The target was the phytocyanin domain of early nodulin-like protein 1 from Oryza sativa subsp. japonica.

Target sequence: YVFYAGGRDGWVVDPAESFNYWAERNRFQVNDTIVFLHDDEVGGSVLQVTEGDFDTCSTGNPVQRLEDVAAGRSVFRFDRSGPFFFISGDEDRCQKGQKLYIIVMA

Starting antibody Fv, numbered sequentially along each chain: VH: QVQLQESGPGLVKPSQTLSLTCSFSGFSLPPDAISMGWIRQPSGKGLEWLAHITPRDRKFYNPSLKSRLTISKDTSKNQVSLKITSVTAADTAVYFCAHDNDTQLSLDYWGQGTLVTVSS VL: DIQMTQSTSSLSASVGDRVTITCRASQSISGELNWYQQKPGKAVKLLIYYASNLQSGVPSRFSGSGSGTDYTLTISSLQQEDFATYFCQQDFNQSWTFGQGTKLEIK

The two are predicted to dock like this:
Amino acid sequence: YVFYAGGRDGWVVDPAESFNYWAERNRFQVNDTIVFLHDDEVGGSVLQVTEGDFDTCSTGNPVQRLEDVAAGRSVFRFDRSGPFFFISGDEDRCQKGQKLYIIVMA
Amino acid sequence: QVQLQESGPGLVKPSQTLSLTCSFSGFSLPPDAISMGWIRQPSGKGLEWLAHITPRDRKFYNPSLKSRLTISKDTSKNQVSLKITSVTAADTAVYFCAHDNDTQLSLDYWGQGTLVTVSS
Amino acid sequence: DIQMTQSTSSLSASVGDRVTITCRASQSISGELNWYQQKPGKAVKLLIYYASNLQSGVPSRFSGSGSGTDYTLTISSLQQEDFATYFCQQDFNQSWTFGQGTKLEIK
């Protein structure tokens, strides 16, 4: 399946529904894809991080930086089960709630 | 169960403003998290997107019609509305509202549509 | 402004046939393409989202494929209830456009 994080509004600082609640109401499996839309001027970058860096909003040593593929889109395919942690590339935006963690099922 | 119902005047005179309302219910999400679009179809023709509104109250309009369109959402009434100013015979169509799924980004549920005729 | 072209406006087929409907975008839309079914007197129905993902409750005889600018909807074994008009729609940007439609008729 393909999932758009934050829905039509995309990867924003102040989502109408928190990213954690959005994630909790969806079921993610291995080989599913998540799409981050950042087609407005406050979209920002997306980092995959460890749990520790997720908790502290630390941007200095990410697992990887998700690159834009086209038209303000970052795409990630879940290649294993377990937890995945995503934060804004801007620490202030991460602290304000631009962060998402996903539990992927086998 | 999800329900979408379009409501409109049926008949509108040229140069007047057409007002449409989409009443929605049965979603598991709160009203302010609902995204909705308006689409029309002239008789015997294809589908034309008009506008949509997001949970953060972002509004997007068909560029060819943008100066004539206003979309709004009233979360207290579970309604999304569309106004089209300065109507002509070219605005005669069936008007649909459709739910924009916040995970798939697709129009996953459509109302039955309401016919609006612009005639003198 | 992304134009969506369904080059065939009408297609005749028999029950049991394999049917393919095509849709072309004026630029790459990276798979952000949905398919809808419209029957007289019924609400428009979503069939396929993101080029190839089958919507819940849609029969498995429907499938979607394609990438870039070229997309197809396939019905593997046509049923009586599948005679309808089919529209593609791009969702690559916030300015959605639909193809002109392909009407599938009984031969």

All structures and effects described here were predicted by computation, and none was checked by experiment.

The first mutant was VL N53D/Q94N. In CDR-L2, N53 grazed target Y1 and V2, while Q94 in CDR-L3 only just reached target R8. This mutant's predicted binding outperformed the starting design, and it became the baseline, the best design so far and the parent of subsequent mutants. VL D53 packed against target Y1 and hydrogen-bonded to the V2 backbone, whereas VL N94 remained marginal. A closer hold on the target's N-terminal end may have helped, but the pair did not separate the two contributions.

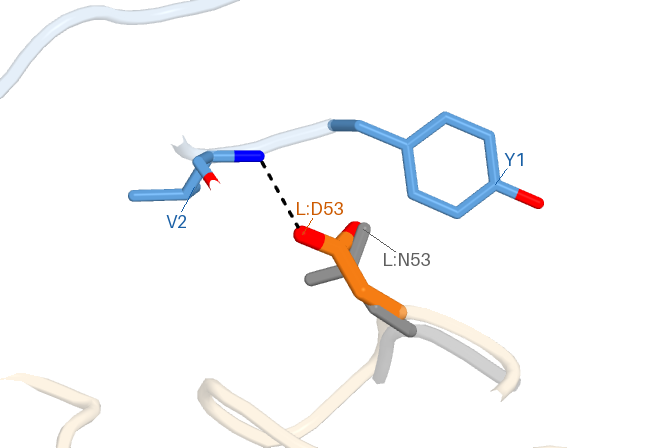
VL N53D is shown with the old side chain in gray, the new one in orange, and target Y1 and V2 in blue. Throughout, dashed lines are the polar contacts of just the one model drawn; some don't hold up in repeat predictions, and the text doesn't count them.

VH D32Y/VL N93W placed aromatic rings in CDR-H1 and CDR-L3, where the old residues had lightly touched target A16 and R73, respectively. With these mutations, binding was expected to be comparable, and the baseline was kept. VH Y32 rested on target A16 and VL W93 on target A71, but the VL F92 backbone lost its hydrogen bond to target R73. That loss may have offset the added packing.

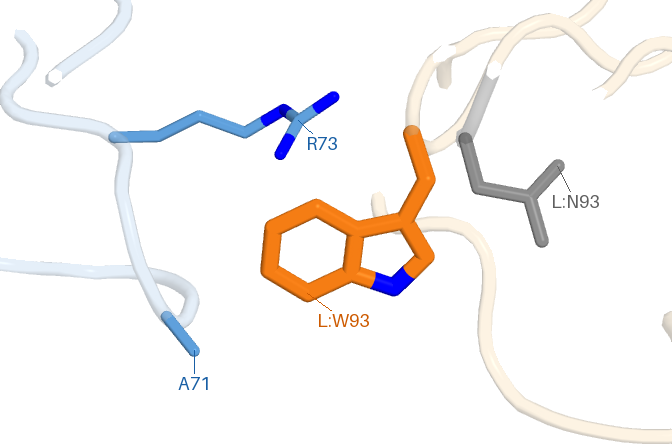
VL N93W is shown with target A71 and R73.

VH Q104F changed a CDR-H3 glutamine that made only faint contact with target Y4. Compared with the baseline, it was predicted to enhance affinity slightly, and it was carried forward. The phenylalanine packed against V2 and F3 in a target strand. Its ring probably covered this nonpolar surface better than the polar amide had.

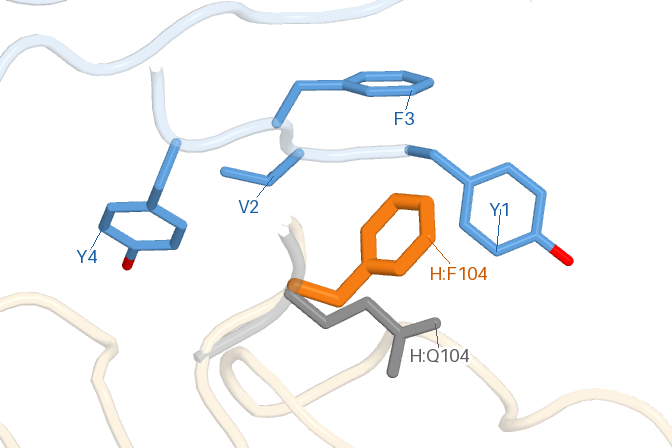
VH Q104F is shown with target Y1, V2, F3 and Y4.

In VH T54S/VL D53H, the CDR-H2 threonine had packed against target R8 and D9 and hydrogen-bonded to D9, while the aspartate had engaged target Y1 and V2. The mutant's modelled binding slightly underperformed the baseline, which was retained. VH S54 kept the hydrogen bond but no longer packed against D9, and VL H53 lost the bond to the V2 backbone. VH D102 also lost its links to target G7 and R25, so the small decline had several possible sources.

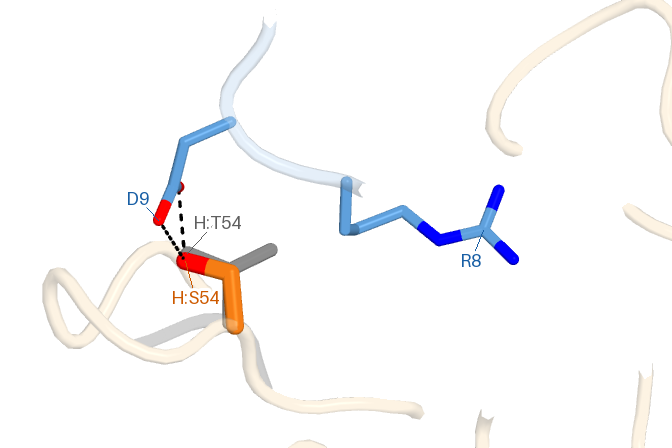
VH T54S is shown with target R8 and D9.

VH D100E/T103S altered CDR-H3, where D100 formed a salt bridge with target R8. VH T103 packed against target F3 and W22, hydrogen-bonded to W22 and paired with the Y4 backbone. With both mutations made, binding was predicted to be better, and this mutant became the baseline. VH E100 kept the salt bridge and also packed along R8, plausibly owing to its extra methylene. VH S103 gave up the threonine's packing but retained its hydrogen bonds and added one to target N26. This comparison alone could not assign the gain.

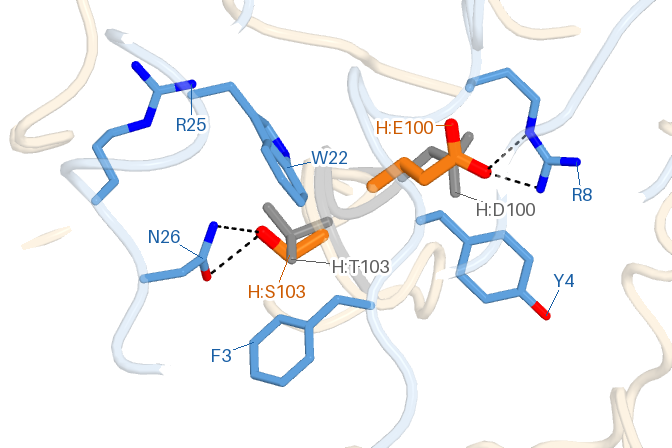
VH D100E/T103S is shown with target F3, Y4, R8, W22, R25 and N26.

VL D53N/D91S removed negative charges from a residue lying against target Y1 and from a CDR-L3 residue that now only brushed target R8 and R73. The pair was predicted to preserve affinity and was not adopted. VL N53 still lay against Y1, and the backbones of VL S91 and N93 hydrogen-bonded to R8. Neither carboxylate appeared essential in this setting, although opposing effects could have cancelled.

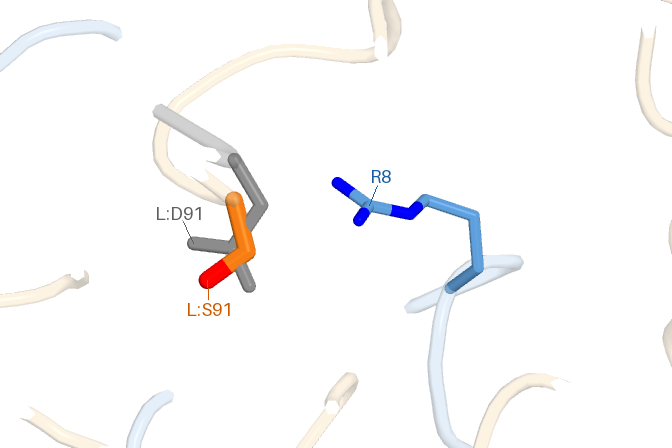
VL D91S is shown with target R8.

VH R56Y/VL D53Y introduced two tyrosines. The CDR-H2 arginine had packed against target D9, V12 and A16 and hydrogen-bonded to the D14 backbone, and the aspartate had touched target Y1. Computed binding paralleled the baseline, which stayed in place. VH Y56 added packing against target P15 and bonded to the A16 and E17 backbones instead of D14, while VL Y53 extended to target V2. Losses elsewhere, including the hydrogen bond from VL E32 to target Y4, may have balanced these gains.

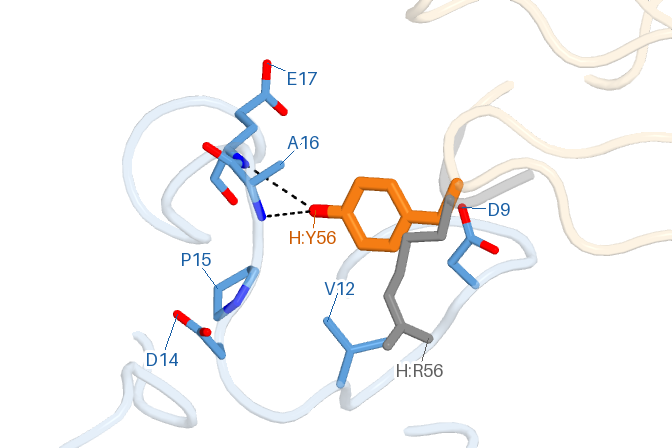
VH R56Y is shown with target D9, V12, D14, P15, A16 and E17.

VH L105W enlarged a CDR-H3 leucine that sat against target Y4, G7 and R8. With this mutation, binding was expected to be far poorer, and the mutant was dropped. No reliable bound structure emerged, so its contacts could not be described. The indole was probably too bulky for the space that leucine filled.

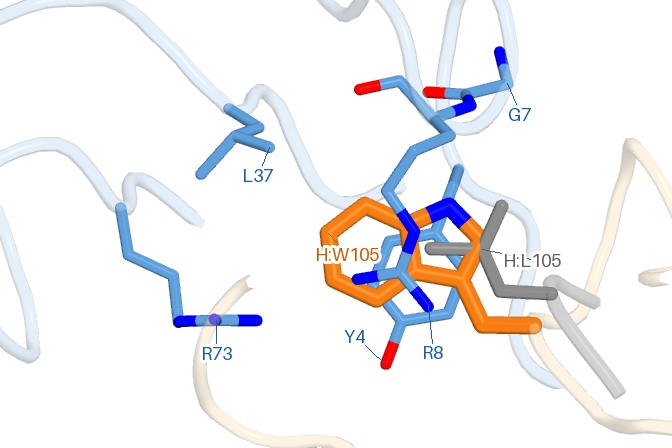
VH L105W is shown with target Y4, G7, R8, L37 and R73.

VH D102E/S103K lengthened neighbouring CDR-H3 residues. The aspartate had formed a salt bridge with target R25 while lying near the like-charged E17, and the serine had hydrogen-bonded to target Y4, W22 and N26. Relative to the baseline, the pair was predicted to reduce affinity greatly and was set aside. VH E102 kept the salt bridge, and VH K103 packed against target F3, W22 and N26, but neither hydrogen-bonded to W22. A long, positive lysine may have been ill-suited to this aromatic site near R25, though its effect was not isolated.

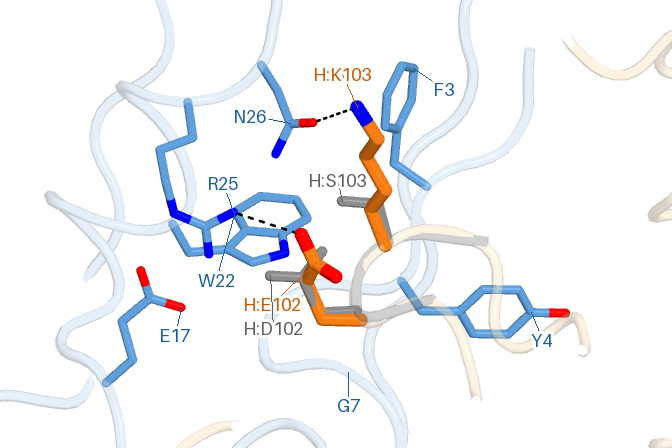
VH D102E/S103K is shown with target F3, G7, E17, W22, R25 and N26.

VH R58K/S103T exchanged the CDR-H2 arginine that paired with target D39 and the serine bonded to target W22 and N26. The mutant's predicted binding matched the baseline, and neither mutation was kept. VH K58 maintained the salt bridge, while VH T103 traded the N26 bond for packing against target F3 and W22. Both replacements apparently conserved enough of the original chemistry.

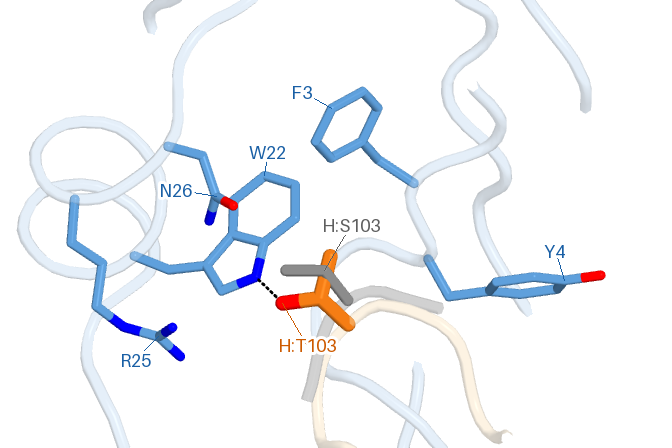
VH S103T is shown with target F3, Y4, W22, R25 and N26.

VH S103N/VL N94E changed the same serine together with a CDR-L3 asparagine that, in the current baseline, hydrogen-bonded to target R8. With both in place, binding was predicted to be much poorer, so the baseline stood. VL E94 made no stable target contact, despite a charge complementary to R8. VH N103 still bonded to target W22 and N26, but the adjacent VH D102 lost its backbone bonds to target G7 and W22. A displaced CDR-H3, the missing R8 bond or both could have been responsible.

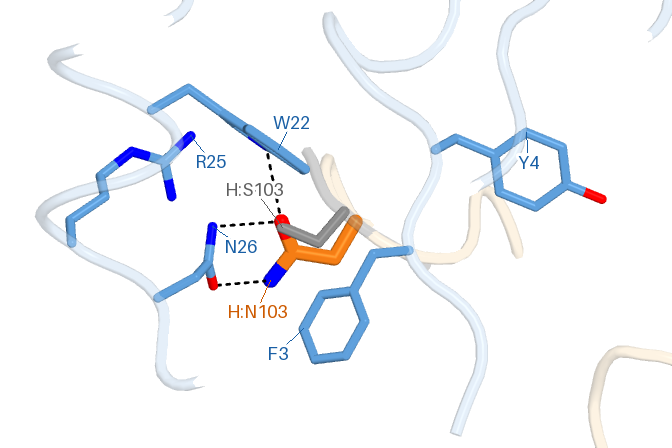
VH S103N is shown with target F3, Y4, W22, R25 and N26.

VH S103T was then made alone, again replacing the hydrogen-bonding partner of target W22 and N26. It was predicted to preserve affinity, and serine was retained. The threonine packed against target F3 and W22 and lost the N26 bond, apparently an even exchange. Because this reversal cost little, the earlier gain from VH D100E/T103S most likely came from D100E.

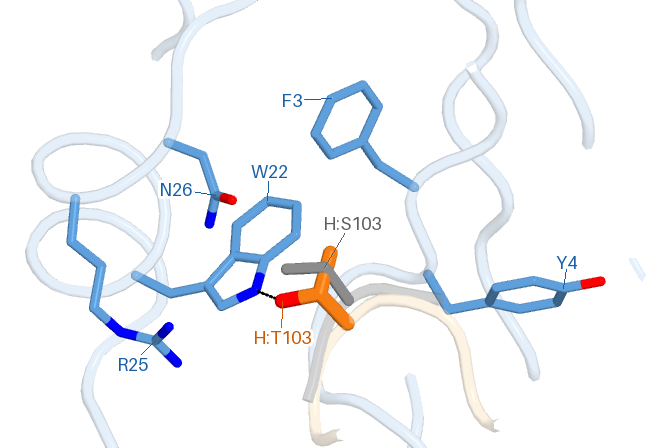
VH S103T is drawn among target F3, Y4, W22, R25 and N26.

VL E32D shortened a CDR-L1 glutamate that packed against and hydrogen-bonded to target Y4 and formed a salt bridge with target R73. Its modelled binding paralleled the baseline, which was unchanged. The aspartate lost the packing but kept both polar interactions, suggesting that the carboxylate mattered more here than side-chain length.

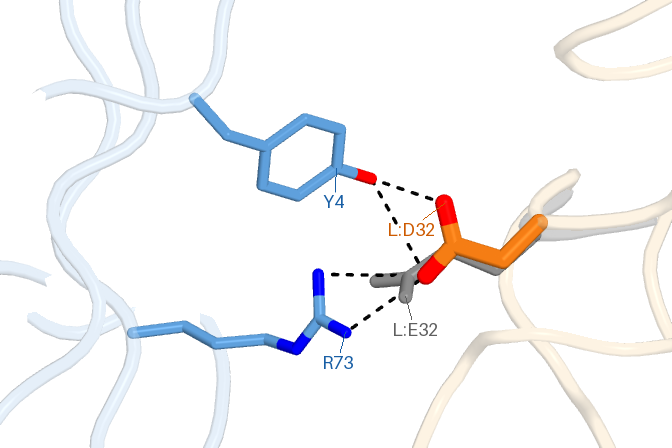
VL E32D is shown with target Y4 and R73.

VH P55M/VL D53V replaced a CDR-H2 proline at the fringe of target D9 and A16, along with the aspartate beside target Y1. With these mutations, binding was expected to be poorer, and they were not carried forward. VH M55 reached target E17 and VL V53 stayed against Y1. However, VH R56 exchanged its contacts with target V12 and D14 for a salt bridge to D9, and VH R58 parted from target D39. Removing the rigid proline may have reshaped the loop, although a cost from the valine could not be excluded.

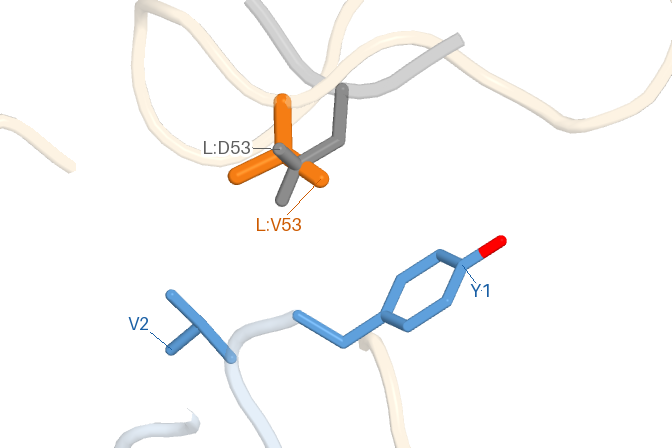
VL D53V is shown with target Y1 and V2.

VH S103T/VL N94Q restored two starting residues, replacing the serine bonded to target W22 and N26 and the asparagine bonded to target R8. Compared with the baseline, the pair was predicted to reduce affinity and was discarded. VH T103 made the same contacts as before, while VL Q94 only skimmed R8. Since S103T alone had been neutral, the decline pointed to N94Q, whose longer side chain probably placed the amide less well for bonding.

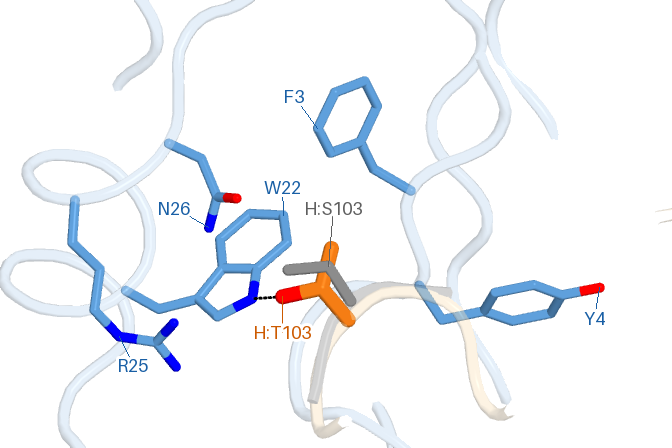
VH S103T appears beside target F3, Y4, W22, R25 and N26.

VH R58K/VL S30D altered the salt-bridge partner of target D39 and a CDR-L1 serine with no persistent target contact. Computed binding was on a par with the baseline, which was kept. VL D30 likewise stayed clear of the target, and VH K58 this time only grazed target D9 and D39. Either the D39 bridge contributed little, or new contacts with target R8 from VH F60, VL D91 and VL W96 compensated.

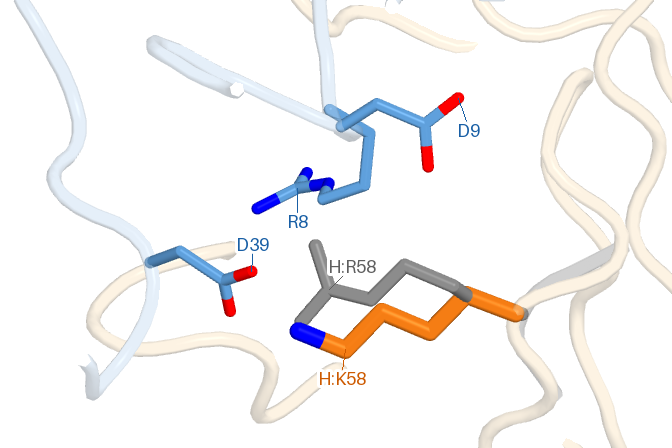
VH R58K is shown with target R8, D9 and D39.

VH S103F/F104L changed the serine bonded to target W22 and N26 and the phenylalanine that now covered target Y1, V2 and F3. With both made, binding was predicted to be far poorer, and the baseline remained. VH F103 packed against target F3, W22, R25 and N26 but could not make the serine's side-chain hydrogen bonds, and VH L104 touched only F3. Bulk at 103 and reduced coverage at 104 were both plausible causes.

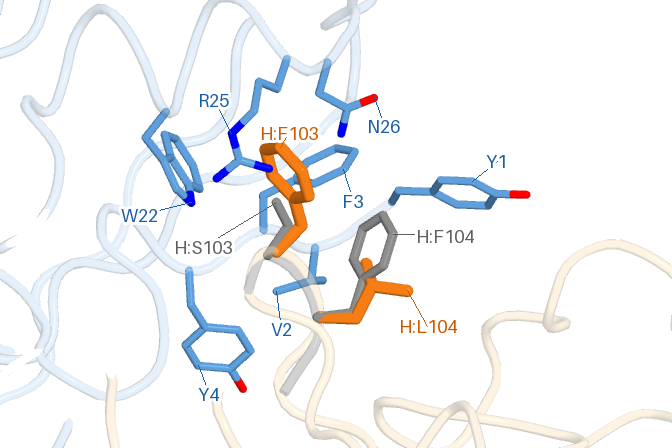
VH S103F/F104L is shown with target Y1, V2, F3, W22, R25 and N26.

VH D102S removed the charge that lay near target E17 and formed a salt bridge with target R25. It was predicted to preserve affinity and was not adopted. The serine hydrogen-bonded to R25 and kept the backbone bonds to target G7 and W22. Relief of the repulsion from E17 may have made up for the lost salt bridge.

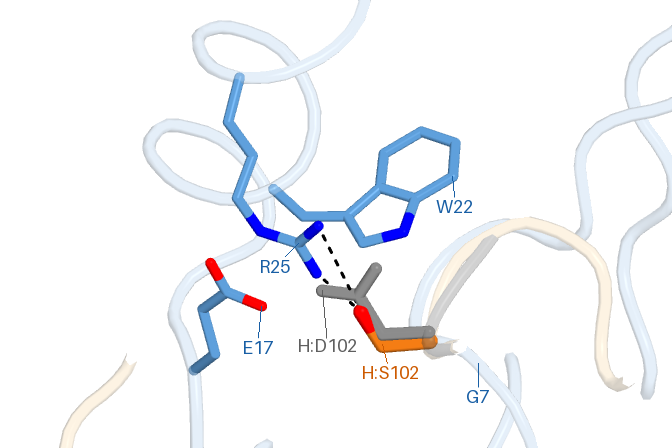
VH D102S is shown with target G7, E17, W22 and R25.

VH F60D/L105P replaced a CDR-H2 phenylalanine in slight contact with target R8 and the leucine seated against target Y4, G7 and R8. The mutant's predicted binding fell far below the baseline, and it was rejected. The complex could not be modelled with confidence, so no contacts were available to explain the result. Proline may have removed packing and distorted CDR-H3, consistent with the sensitivity seen for VH L105W, but VH F60D could also have contributed.

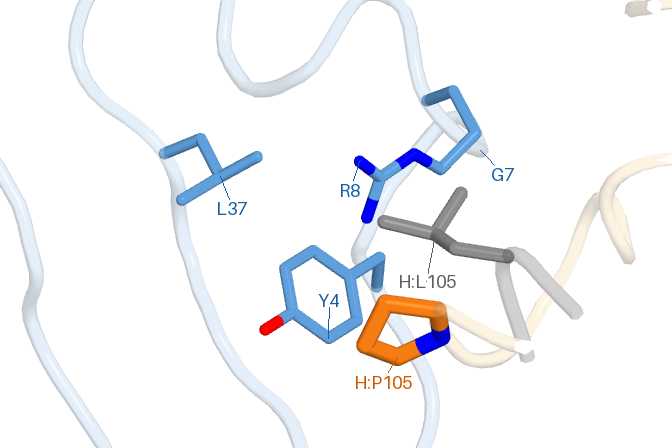
VH L105P is shown with target Y4, G7, R8 and L37.

The best design overall carried VH D100E/T103S/Q104F and VL N53D/Q94N. It was predicted to bind far better than the starting design, and its interface was modelled with confidence.

Final sequence: VH: QVQLQESGPGLVKPSQTLSLTCSFSGFSLPPDAISMGWIRQPSGKGLEWLAHITPRDRKFYNPSLKSRLTISKDTSKNQVSLKITSVTAADTAVYFCAHENDSFLSLDYWGQGTLVTVSS VL: DIQMTQSTSSLSASVGDRVTITCRASQSISGELNWYQQKPGKAVKLLIYYASDLQSGVPSRFSGSGSGTDYTLTISSLQQEDFATYFCQQDFNNSWTFGQGTKLEIK

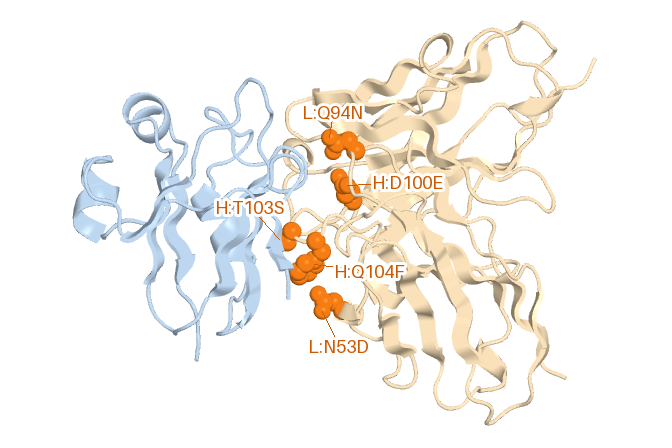
The whole final complex is shown with the target in pale blue, the binder in pale orange and the side chains that differ from the start as orange spheres.

Taken together, the predictions favored an interface centred on CDR-H3. They preferred leucine at VH 105 against target Y4, G7 and R8 and, by a slight margin over glutamine, phenylalanine at VH 104 over target Y1 to F3. VH 103 suited a small hydroxyl residue, serine or threonine, that could bond to target W22 while its backbone paired with Y4. Target R8 appeared best served by glutamate at VH 100 and asparagine at VL 94, where a single methylene seemed to matter.

The surrounding positions allowed more choice. Either acidic residue at VL 32 satisfied target Y4 and R73, and aspartate or serine at VH 102 suited target R25. Within paired mutations, tyrosine could replace arginine at VH 56, lysine could replace arginine at VH 58, and asparagine or tyrosine could replace aspartate at VL 53, though extra aromatic contacts at the rim brought no predicted gain. The predictions argued against tryptophan at VH 105. On the less direct evidence of paired mutations, they also disfavored proline there, lysine, asparagine or phenylalanine at VH 103, glutamine or glutamate at VL 94, and loss of the proline at VH 55.